# Designing a nanobody against the HigA antitoxin

The target was a bacterial antitoxin of the HigA addiction module family, and the binder was a nanobody. All structures and binding effects here were computed, not measured.

Target sequence: MVPRTRIPTHPGVILLREFLETVGISPAKLARHLGVPRSKVREIVSGTSAVEADMAWLLAGAFGTSPEFWIRLQNAYDLAVSRQARTDERLTGRV

Starting nanobody: DVQLVESGGGLVQPGGSLRLSCAASESVSSDDTWAWYRQGPGEQRELVAVITDGDIIAYADSVKGRFTISRDNAKNMVYLLMSNLRPEDTAVYYCNRGGRKPWGQGTQVTVSS

The predicted pose of the binder on its target:
Amino acid sequence: MVPRTRIPTHPGVILLREFLETVGISPAKLARHLGVPRSKVREIVSGTSAVEADMAWLLAGAFGTSPEFWIRLQNAYDLAVSRQARTDERLTGRV
Amino acid sequence: DVQLVESGGGLVQPGGSLRLSCAASESVSSDDTWAWYRQGPGEQRELVAVITDGDIIAYADSVKGRFTISRDNAKNMVYLLMSNLRPEDTAVYYCNRGGRKPWGQGTQVTVSS
Repeated sequence: MVPRTRIPTHPGVILLREFLETVGISPAKLARHLGVPRSKVREIVSGTSAVEADMAWLLAGAFGTSPEFWIRLQNAYDLAVSRQARTDERLTGRV
Repeated sequence: DVQLVESGGGLVQPGGSLRLSCAASESVSSDDTWAWYRQGPGEQRELVAVITDGDIIAYADSVKGRFTISRDNAKNMVYLLMSNLRPEDTAVYYCNRGGRKPWGQGTQVTVSS
């Protein structure tokens, strides 16, 4: 079997699809509720910024999850991205 | 689109158990997040349990310790084992693949004495 190289869904996309869309809350409205800059939430839901510890606590409080849920999702994403980059480096390592 | 069929709901007394099943038209092992949601009368749909690729699982606080999400890749099935059911668990239950549309019709769970 070829090792798995797929990148799991970014935790920000999980937030958007599974938590925000299901209740009709925009990222901007979430940012106001959490007391954080709108840009911070936009970057997270687009998958361009990580869910870090402080945000994990805020999301846990807002949605009734644990903060560890968000951190574990982020770690899985980060490891997969790193694995893919290492695989691509091997394939293109003729530089 | 993924086709989803939820089943296993029914009428049960408090303290009872049910196992919900979700049949998917595509492979459950295709690196997607799978989740169970529920929607009670006049309520917003809420996440109940989620399982991701890599077996990261979370539960809503209201069901933690009573519900178990699992998947069977060989059968393209996702399950929700519900135990020690309470009247507050009365809802239509839906499975979903990563928040993607379309949603299934759901399966009704009613907990009453």

Residues are numbered sequentially along each chain, not by an antibody scheme.

The starting design sat against two mainly helical patches. At one, the CDR3 backbone at Gly98 and Gly99 hydrogen-bonded to target Glu18, as did framework Tyr37, while Leu47 rested on target Phe19 and Trp103 on target Thr22. At the other, CDR2 residues Val50, Thr52, Ile56 and Ala58 covered target Phe69, Arg72 and Leu73. In CDR1, Asp31 formed a salt bridge with target Arg6, and Thr33 touched target Ile14.

Each design was made from, and compared with, the best so far, called the parent. All replacements were in the nanobody.

## 1. Positions 50, 55 and 99

This design changed valine 50 to threonine, aspartate 55 to serine and glycine 99 to methionine. According to the prediction, it bound far worse than the parent. Val50 had lain against target Phe69, Gly99 had bonded to target Glu18 through its backbone, and Asp55 had no steady partner. The variant could not be placed reliably. A polar hydroxyl beside the aromatic ring, or bulk at 99, may have been responsible.

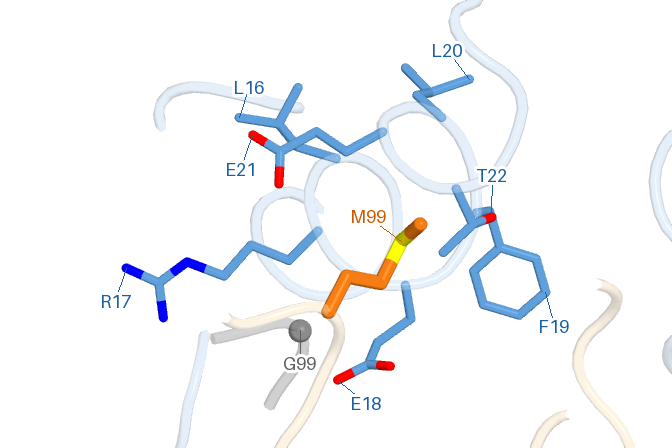
Glycine 99 to methionine, overlaid on the parent's pose near target Arg17, Glu18 and Thr22, with the old residue gray, the new one orange and the target's residues blue. In every panel, a dashed line is a polar contact in that particular model; only those that persist from model to model count as bonds in the text.

## 2. Positions 53 and 57

With aspartate 53 to arginine and isoleucine 57 to leucine, the simulated complex was much less favorable than the parent's, and its arrangement was uncertain. Asp53 had made no lasting contact and Ile57 only grazed target Arg72, so lost contacts explained little. Arginine may have been repelled by nearby target Arg6.

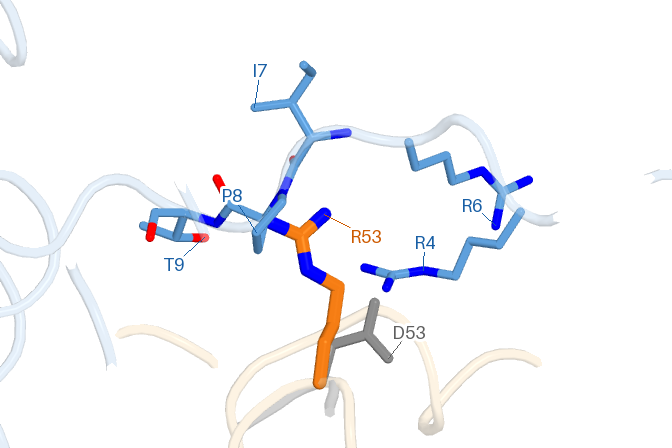
Aspartate 53 to arginine, overlaid on the parent's pose beside target Arg4, Arg6 and Thr9.

## 3. Positions 31, 35 and 99

Per the calculations, combining aspartate 31 to glutamate, alanine 35 to tyrosine and glycine 99 to lysine appeared to compromise binding severely. No dependable pose emerged. Glutamate kept the charge that Asp31 had offered target Arg6, but lengthened its reach. Ala35 and Gly99 had both been close to target Glu18, where large side chains could have caused crowding.

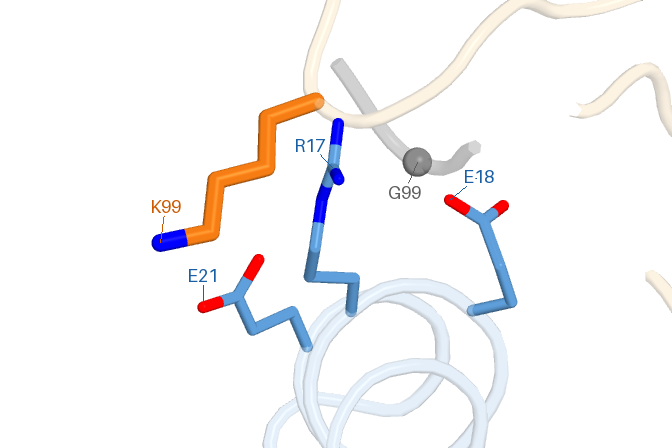
Glycine 99 to lysine, with target Arg17, Glu18 and Glu21.

## 4. Position 53

Aspartate 53 to asparagine, if tested, would be expected to come out behind the parent. Its placement was unclear, and Asp53 had held no steady contact that could explain the loss. Asparagine preserves size while removing charge, however, so this lone replacement suggested that a negative charge near target Arg6 was useful.

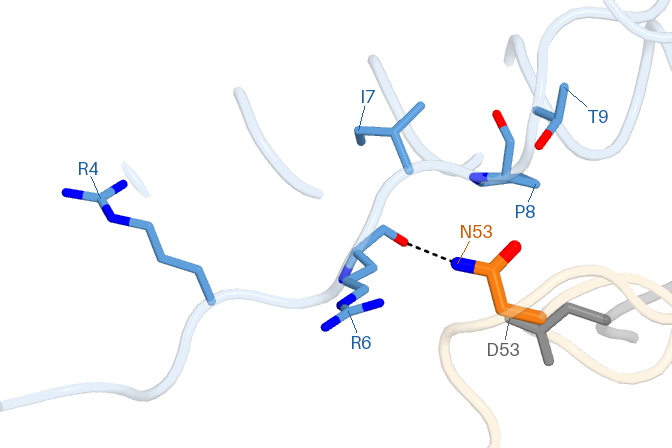
Aspartate 53 to asparagine, with target Arg4, Arg6 and Thr9.

## 5. Positions 31, 56 and 97

The replacements were aspartate 31 to asparagine, isoleucine 56 to leucine and arginine 97 to proline. Predicted binding was worse than the parent's, with no trustworthy pose. Asparagine could not reproduce the salt bridge to target Arg6, and leucine moved the branch of a side chain lying on target Arg72 and Leu73. Arg97 had only brushed target Glu18, but proline may have constrained CDR3.

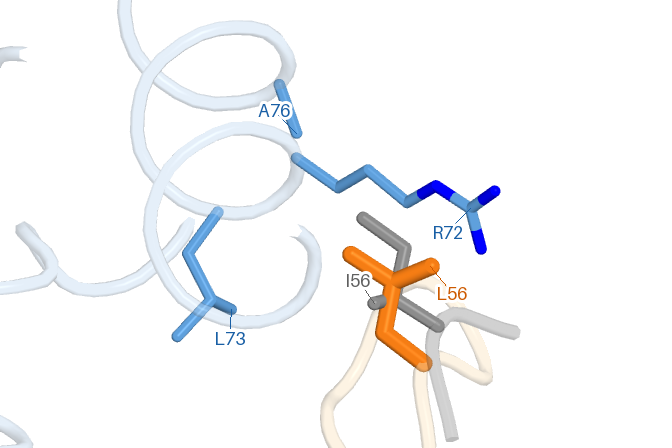
Isoleucine 56 to leucine, with target Arg72, Leu73 and Ala76.

## 6. Position 58

In simulations, the alanine 58 to aspartate variant was predicted to bind more favorably than the parent. Alanine in this CDR2 position had simply touched target Phe69. Aspartate kept that contact and added hydrogen bonds to the backbone and side chain of target Ser66. A short carboxylate is a good acceptor for backbone NH and hydroxyl groups, which probably explained the gain. Elsewhere, Thr52 reached target Phe69 and Thr33 left target Ile14. This design became the parent.

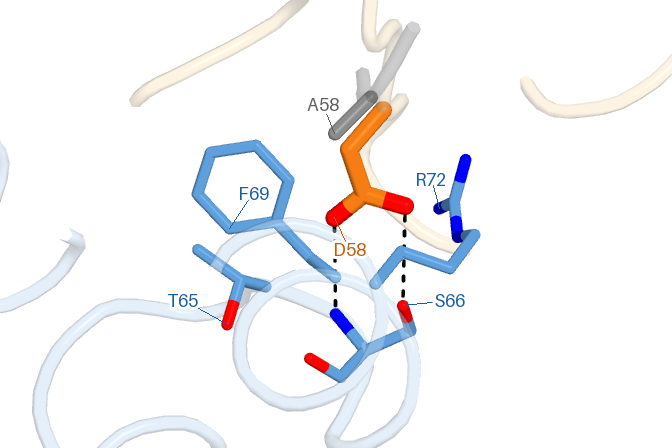
Alanine 58 to aspartate, with target Thr65, Ser66, Phe69 and Arg72.

## 7. Positions 53, 56 and 57

Together, aspartate 53 to asparagine, isoleucine 56 to proline and isoleucine 57 to valine appeared to weaken modelled binding greatly, leaving the pose unresolved. In the new parent, Asp53 formed a salt bridge with target Arg6 and hydrogen bonds with target Thr9. Ile56 covered target Phe69, Arg72 and Leu73, and the Ile57 backbone bonded to that arginine. Losing the charge or distorting this stretch with proline could each have been costly.

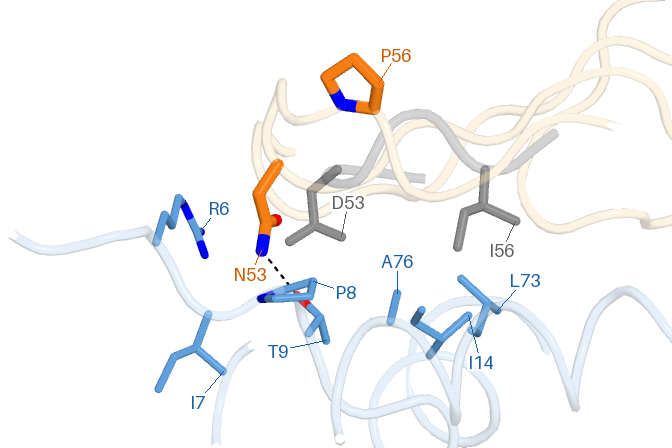
Aspartate 53 to asparagine and isoleucine 56 to proline, with target Arg6, Thr9, Ile14 and Leu73.

## 8. Positions 53, 99 and 100

A design with aspartate 53 to glutamate, glycine 99 to serine and arginine 100 to glycine was expected to come out ahead of the parent. Glu53 kept the salt bridge to target Arg6 and the bonds to target Thr9. Ser99 gave up glycine's backbone bonds to target Glu18 and Thr22 for light contacts, while Tyr37 lost its bond to the target Glu18 backbone and Leu47 left target Phe19.

Arg100 had sat near target Arg17, so relief of that repulsion may have outweighed the losses, although it was never tried alone. All three replacements were carried forward.

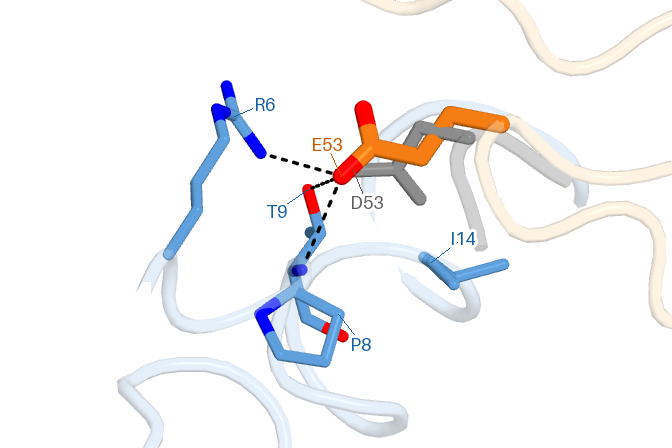
Aspartate 53 to glutamate, with target Arg6, Pro8, Thr9 and Ile14.

## 9. Positions 53 and 57

According to the prediction, the variant with glutamate 53 to serine and isoleucine 57 to proline bound much worse than the parent. It had no well-defined position on the target. Serine lacked the charge that paired with target Arg6, and proline may have bent the backbone that bonded to target Arg72.

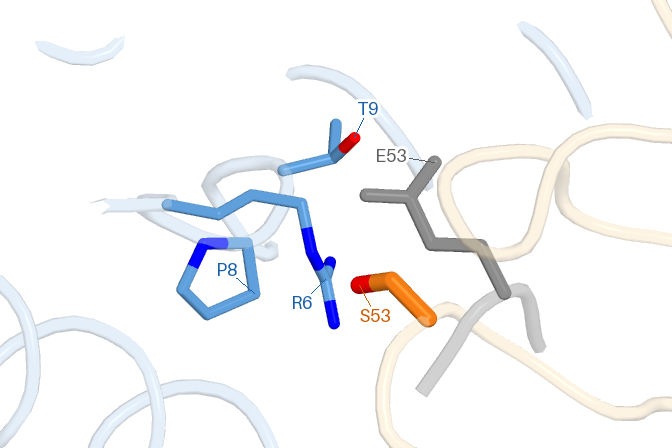
Glutamate 53 to serine, with target Arg6, Pro8 and Thr9.

## 10. Positions 58 and 98

With aspartate 58 to asparagine and glycine 98 to phenylalanine, simulated binding was far less favorable than the parent's, and no reliable complex was obtained. A neutral amide would probably hold target Ser66 less firmly than the carboxylate had. Gly98 had brought its backbone up to target Glu18, perhaps leaving no room for a ring.

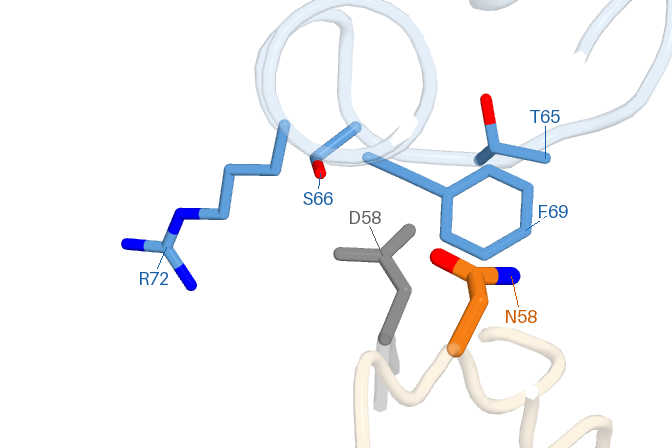
Aspartate 58 to asparagine, with target Thr65, Ser66 and Phe69.

## 11. Positions 52, 56 and 98

In the calculations, threonine 52 to alanine, isoleucine 56 to serine and glycine 98 to leucine together appeared to impair binding heavily. The pose was indeterminate. Thr52 and Ile56 had both rested on target Phe69 and Leu73, so shrinking them likely exposed that hydrophobic patch. Leucine also added bulk where the Gly98 backbone had met target Glu18.

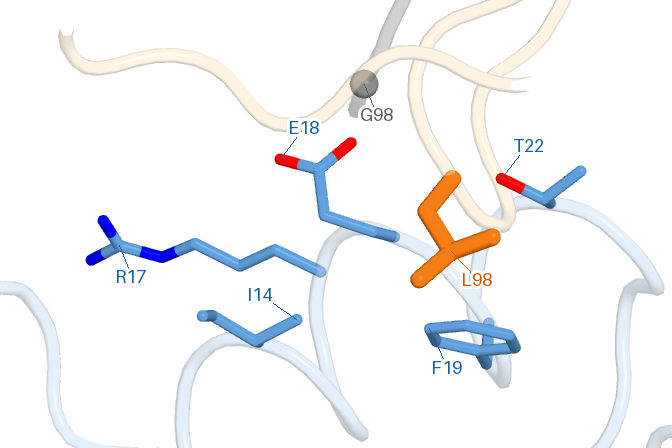
Glycine 98 to leucine, overlaid on the parent's pose near target Arg17, Glu18 and Phe19.

## 12. Positions 33, 56 and 58

Threonine 33 to lysine, isoleucine 56 to proline and aspartate 58 to glutamate gave a design expected to fall far behind the parent, with its placement in doubt. Thr33 had lain against target Glu18, and offering an opposite charge there did not rescue the combination. Proline may have spoiled the fit around target Leu73, and glutamate may have overreached target Ser66.

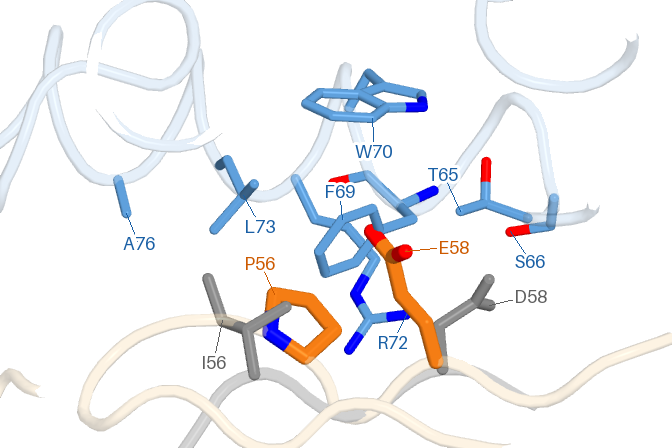
Aspartate 58 to glutamate and isoleucine 56 to proline, overlaid on the parent's pose near target Ser66, Phe69, Arg72 and Leu73.

## 13. Positions 53 and 56

The variant with glutamate 53 to valine and isoleucine 56 to leucine was predicted to bind far worse than the parent. Its contacts could not be read reliably. Valine's side chain can neither pair with target Arg6 nor hydrogen-bond to target Thr9, which seemed a greater disruption than reshaping the hydrophobic residue over target Leu73.

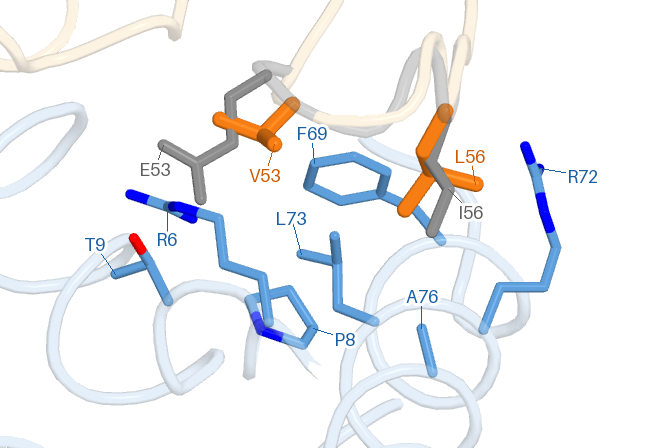
Glutamate 53 to valine and isoleucine 56 to leucine, overlaid on the parent's pose near target Arg6, Thr9, Phe69 and Leu73.

## 14. Positions 56, 97 and 99

This design changed isoleucine 56 to serine, arginine 97 to leucine and serine 99 to asparagine. Its modelled binding was much less favorable than the parent's. Ser56 lost target Phe69 and only skimmed target Arg72 and Leu73. Leu97, like arginine, hardly reached target Glu18, while Asn99 settled against target Arg17 with a bond between their backbones. The lost hydrophobic cover at 56 was the likeliest cause.

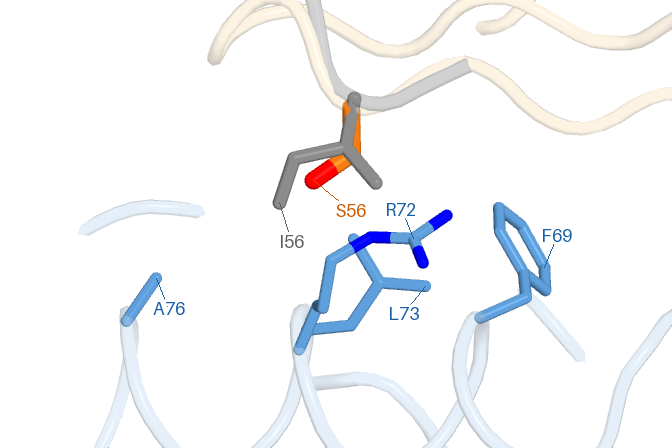
Isoleucine 56 to serine, with target Phe69, Arg72 and Leu73.

## 15. Positions 30 and 53

Per the calculations, serine 30 to aspartate with glutamate 53 to aspartate appeared to boost binding. Ser30 had lacked a steady partner, whereas Asp30 lightly touched target Arg6. Asp53 kept the hydrogen bonds to target Thr9 but lost the salt bridge to that arginine. Meanwhile, Tyr37 gained bonds to the backbone and side chain of target Glu18, and Leu47 returned to target Phe19.

Extra negative charge near target Arg6 or better framework seating may have helped. Both replacements passed into the next parent.

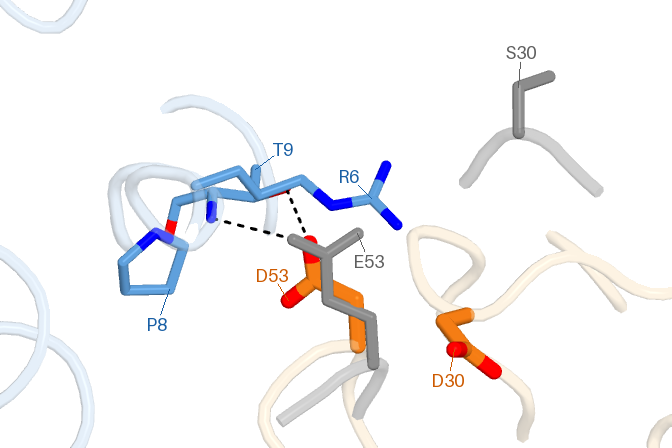
Glutamate 53 to aspartate and serine 30 to aspartate, with target Arg6, Pro8 and Thr9.

## 16. Positions 30, 56 and 58

If tested, aspartate 30 to leucine with isoleucine 56 to valine and aspartate 58 to asparagine would be expected to trail the parent by a wide margin. Val56 kept isoleucine's partners, and the Leu30 backbone, Asp31 and Asp53 all gained bonds to target Arg4. However, Asn58 lost the hydrogen bonds to target Ser66 and merely rested on target Thr65 and Phe69. Asn96 also released target Thr22. The new bonds apparently could not compensate.

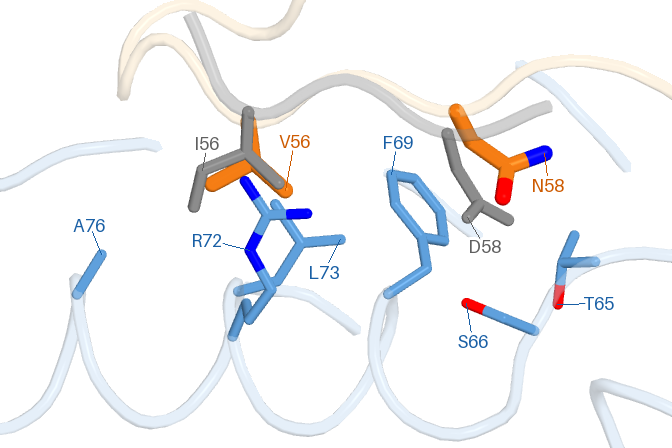
Aspartate 58 to asparagine and isoleucine 56 to valine, with target Thr65, Ser66, Phe69 and Leu73.

## 17. Positions 58 and 98

With aspartate 58 to threonine and glycine 98 to threonine, predicted binding was far worse than the parent's. The nanobody shifted. Thr58 lay on target Phe69 and Leu73 with no bonds to target Ser66, and Thr98 lost the backbone bond to target Glu18. Val50, Thr52 and Asn96 also shed contacts, suggesting that one or both lost anchors had helped to align the interface.

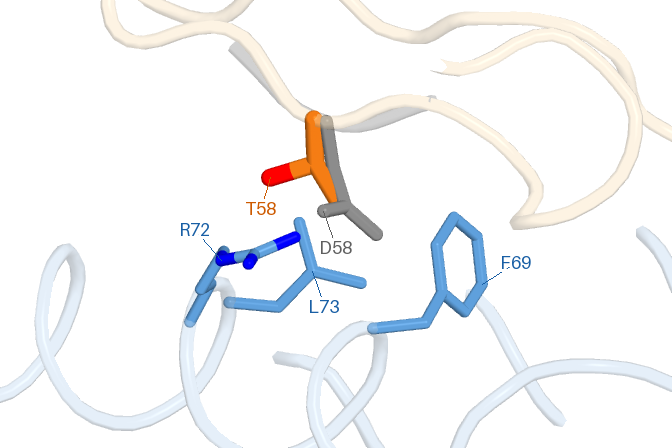
Aspartate 58 to threonine, with the parent overlaid on the new pose near target Phe69, Arg72 and Leu73.

## 18. Positions 56 and 99

In simulations, the variant with isoleucine 56 to leucine and serine 99 to leucine was predicted to bind less favorably than the parent. Leu56 still covered target Phe69, Arg72 and Leu73. In this parent, Ser99 had bonded backbone to backbone with target Arg17, which Leu99 only grazed. Asp31 also lost its close fit against target Arg6. These losses may explain the decline, though a subtler cost at 56 remained possible.

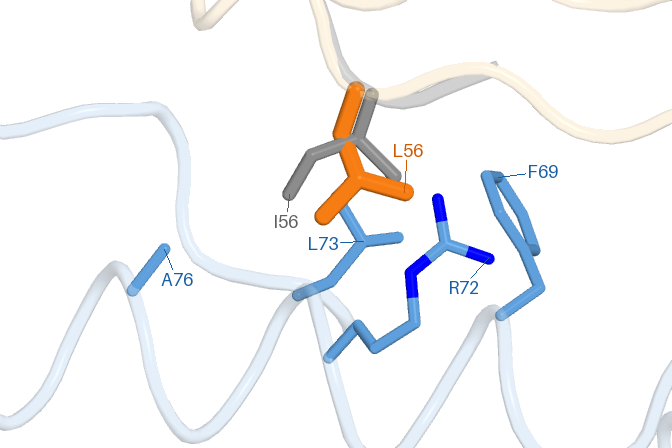
Isoleucine 56 to leucine, with target Phe69, Arg72, Leu73 and Ala76.

## 19. Positions 52 and 98

Threonine 52 to asparagine with glycine 98 to aspartate appeared to compromise computed binding severely. Thr52 had touched target Ile14, Phe69 and Leu73, but the more polar asparagine kept only Leu73. Asp98 leaned on target Arg17 and traded the backbone bond to target Glu18 for a probably repulsive approach to its carboxylate. Asp31 gained a backbone bond to target Thr9 but no longer lay against target Arg6.

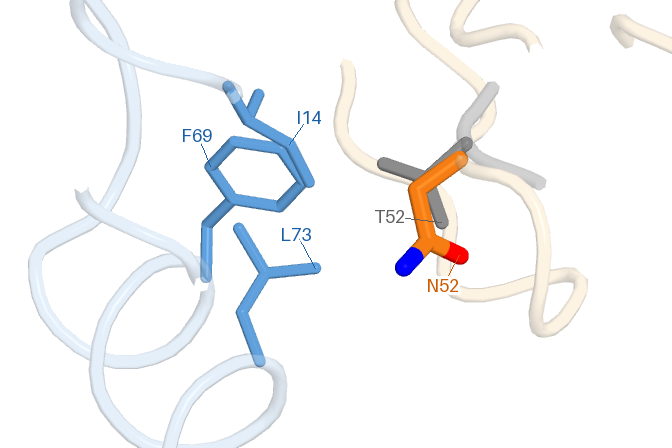
Threonine 52 to asparagine, with target Ile14, Phe69 and Leu73.

## The resulting nanobody

Design 15 was the best overall, predicted to bind far better than the start and with a confidently modelled interface. It carried serine 30 to aspartate, alanine 58 to aspartate, glycine 99 to serine and arginine 100 to glycine. Position 53 had returned to its original aspartate.

Final sequence: DVQLVESGGGLVQPGGSLRLSCAASESVSDDDTWAWYRQGPGEQRELVAVITDGDIIDYADSVKGRFTISRDNAKNMVYLLMSNLRPEDTAVYYCNRGSGKPWGQGTQVTVSS

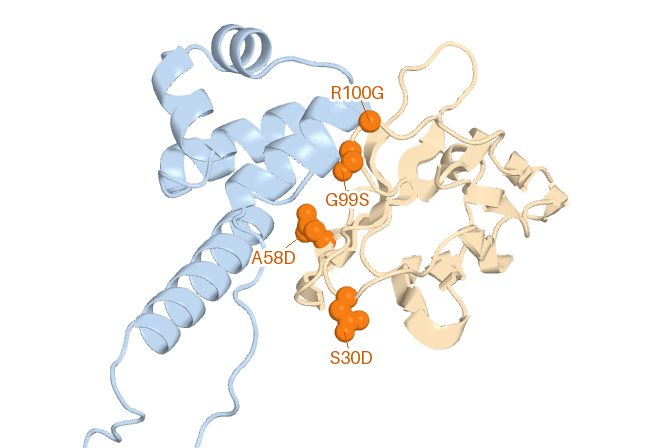
The final complex, with the target pale blue, the nanobody pale orange and the side chains that differ from the start as orange spheres.

## What this target wants from a binder

The predictions favored acidic residues facing the target's loops. Aspartate at 58, bonded to target Ser66, was the one gain traced to a single replacement. Position 53 suited aspartate or glutamate beside target Thr9, while Asp31 paired with target Arg6.

Over the hydrophobic patch of target Ile14, Phe69 and Leu73, they favored keeping Val50, Thr52 and Ile56, with the Ile57 backbone bonded to target Arg72. Along the target helix from Arg17 to Thr22, they favored glycine at 98 and a small residue at 99, allowing close backbone bonds, supported by Tyr37, Leu47, Asn96 and Trp103.

Designs were predicted to suffer when they removed the charge at 53 or 58, put serine at 56 or proline at 56 or 57, or added any tested side chain at 98. Positive charge near target Arg17 also seemed worth avoiding. Most of these replacements came in combinations, so their individual effects remain inferences.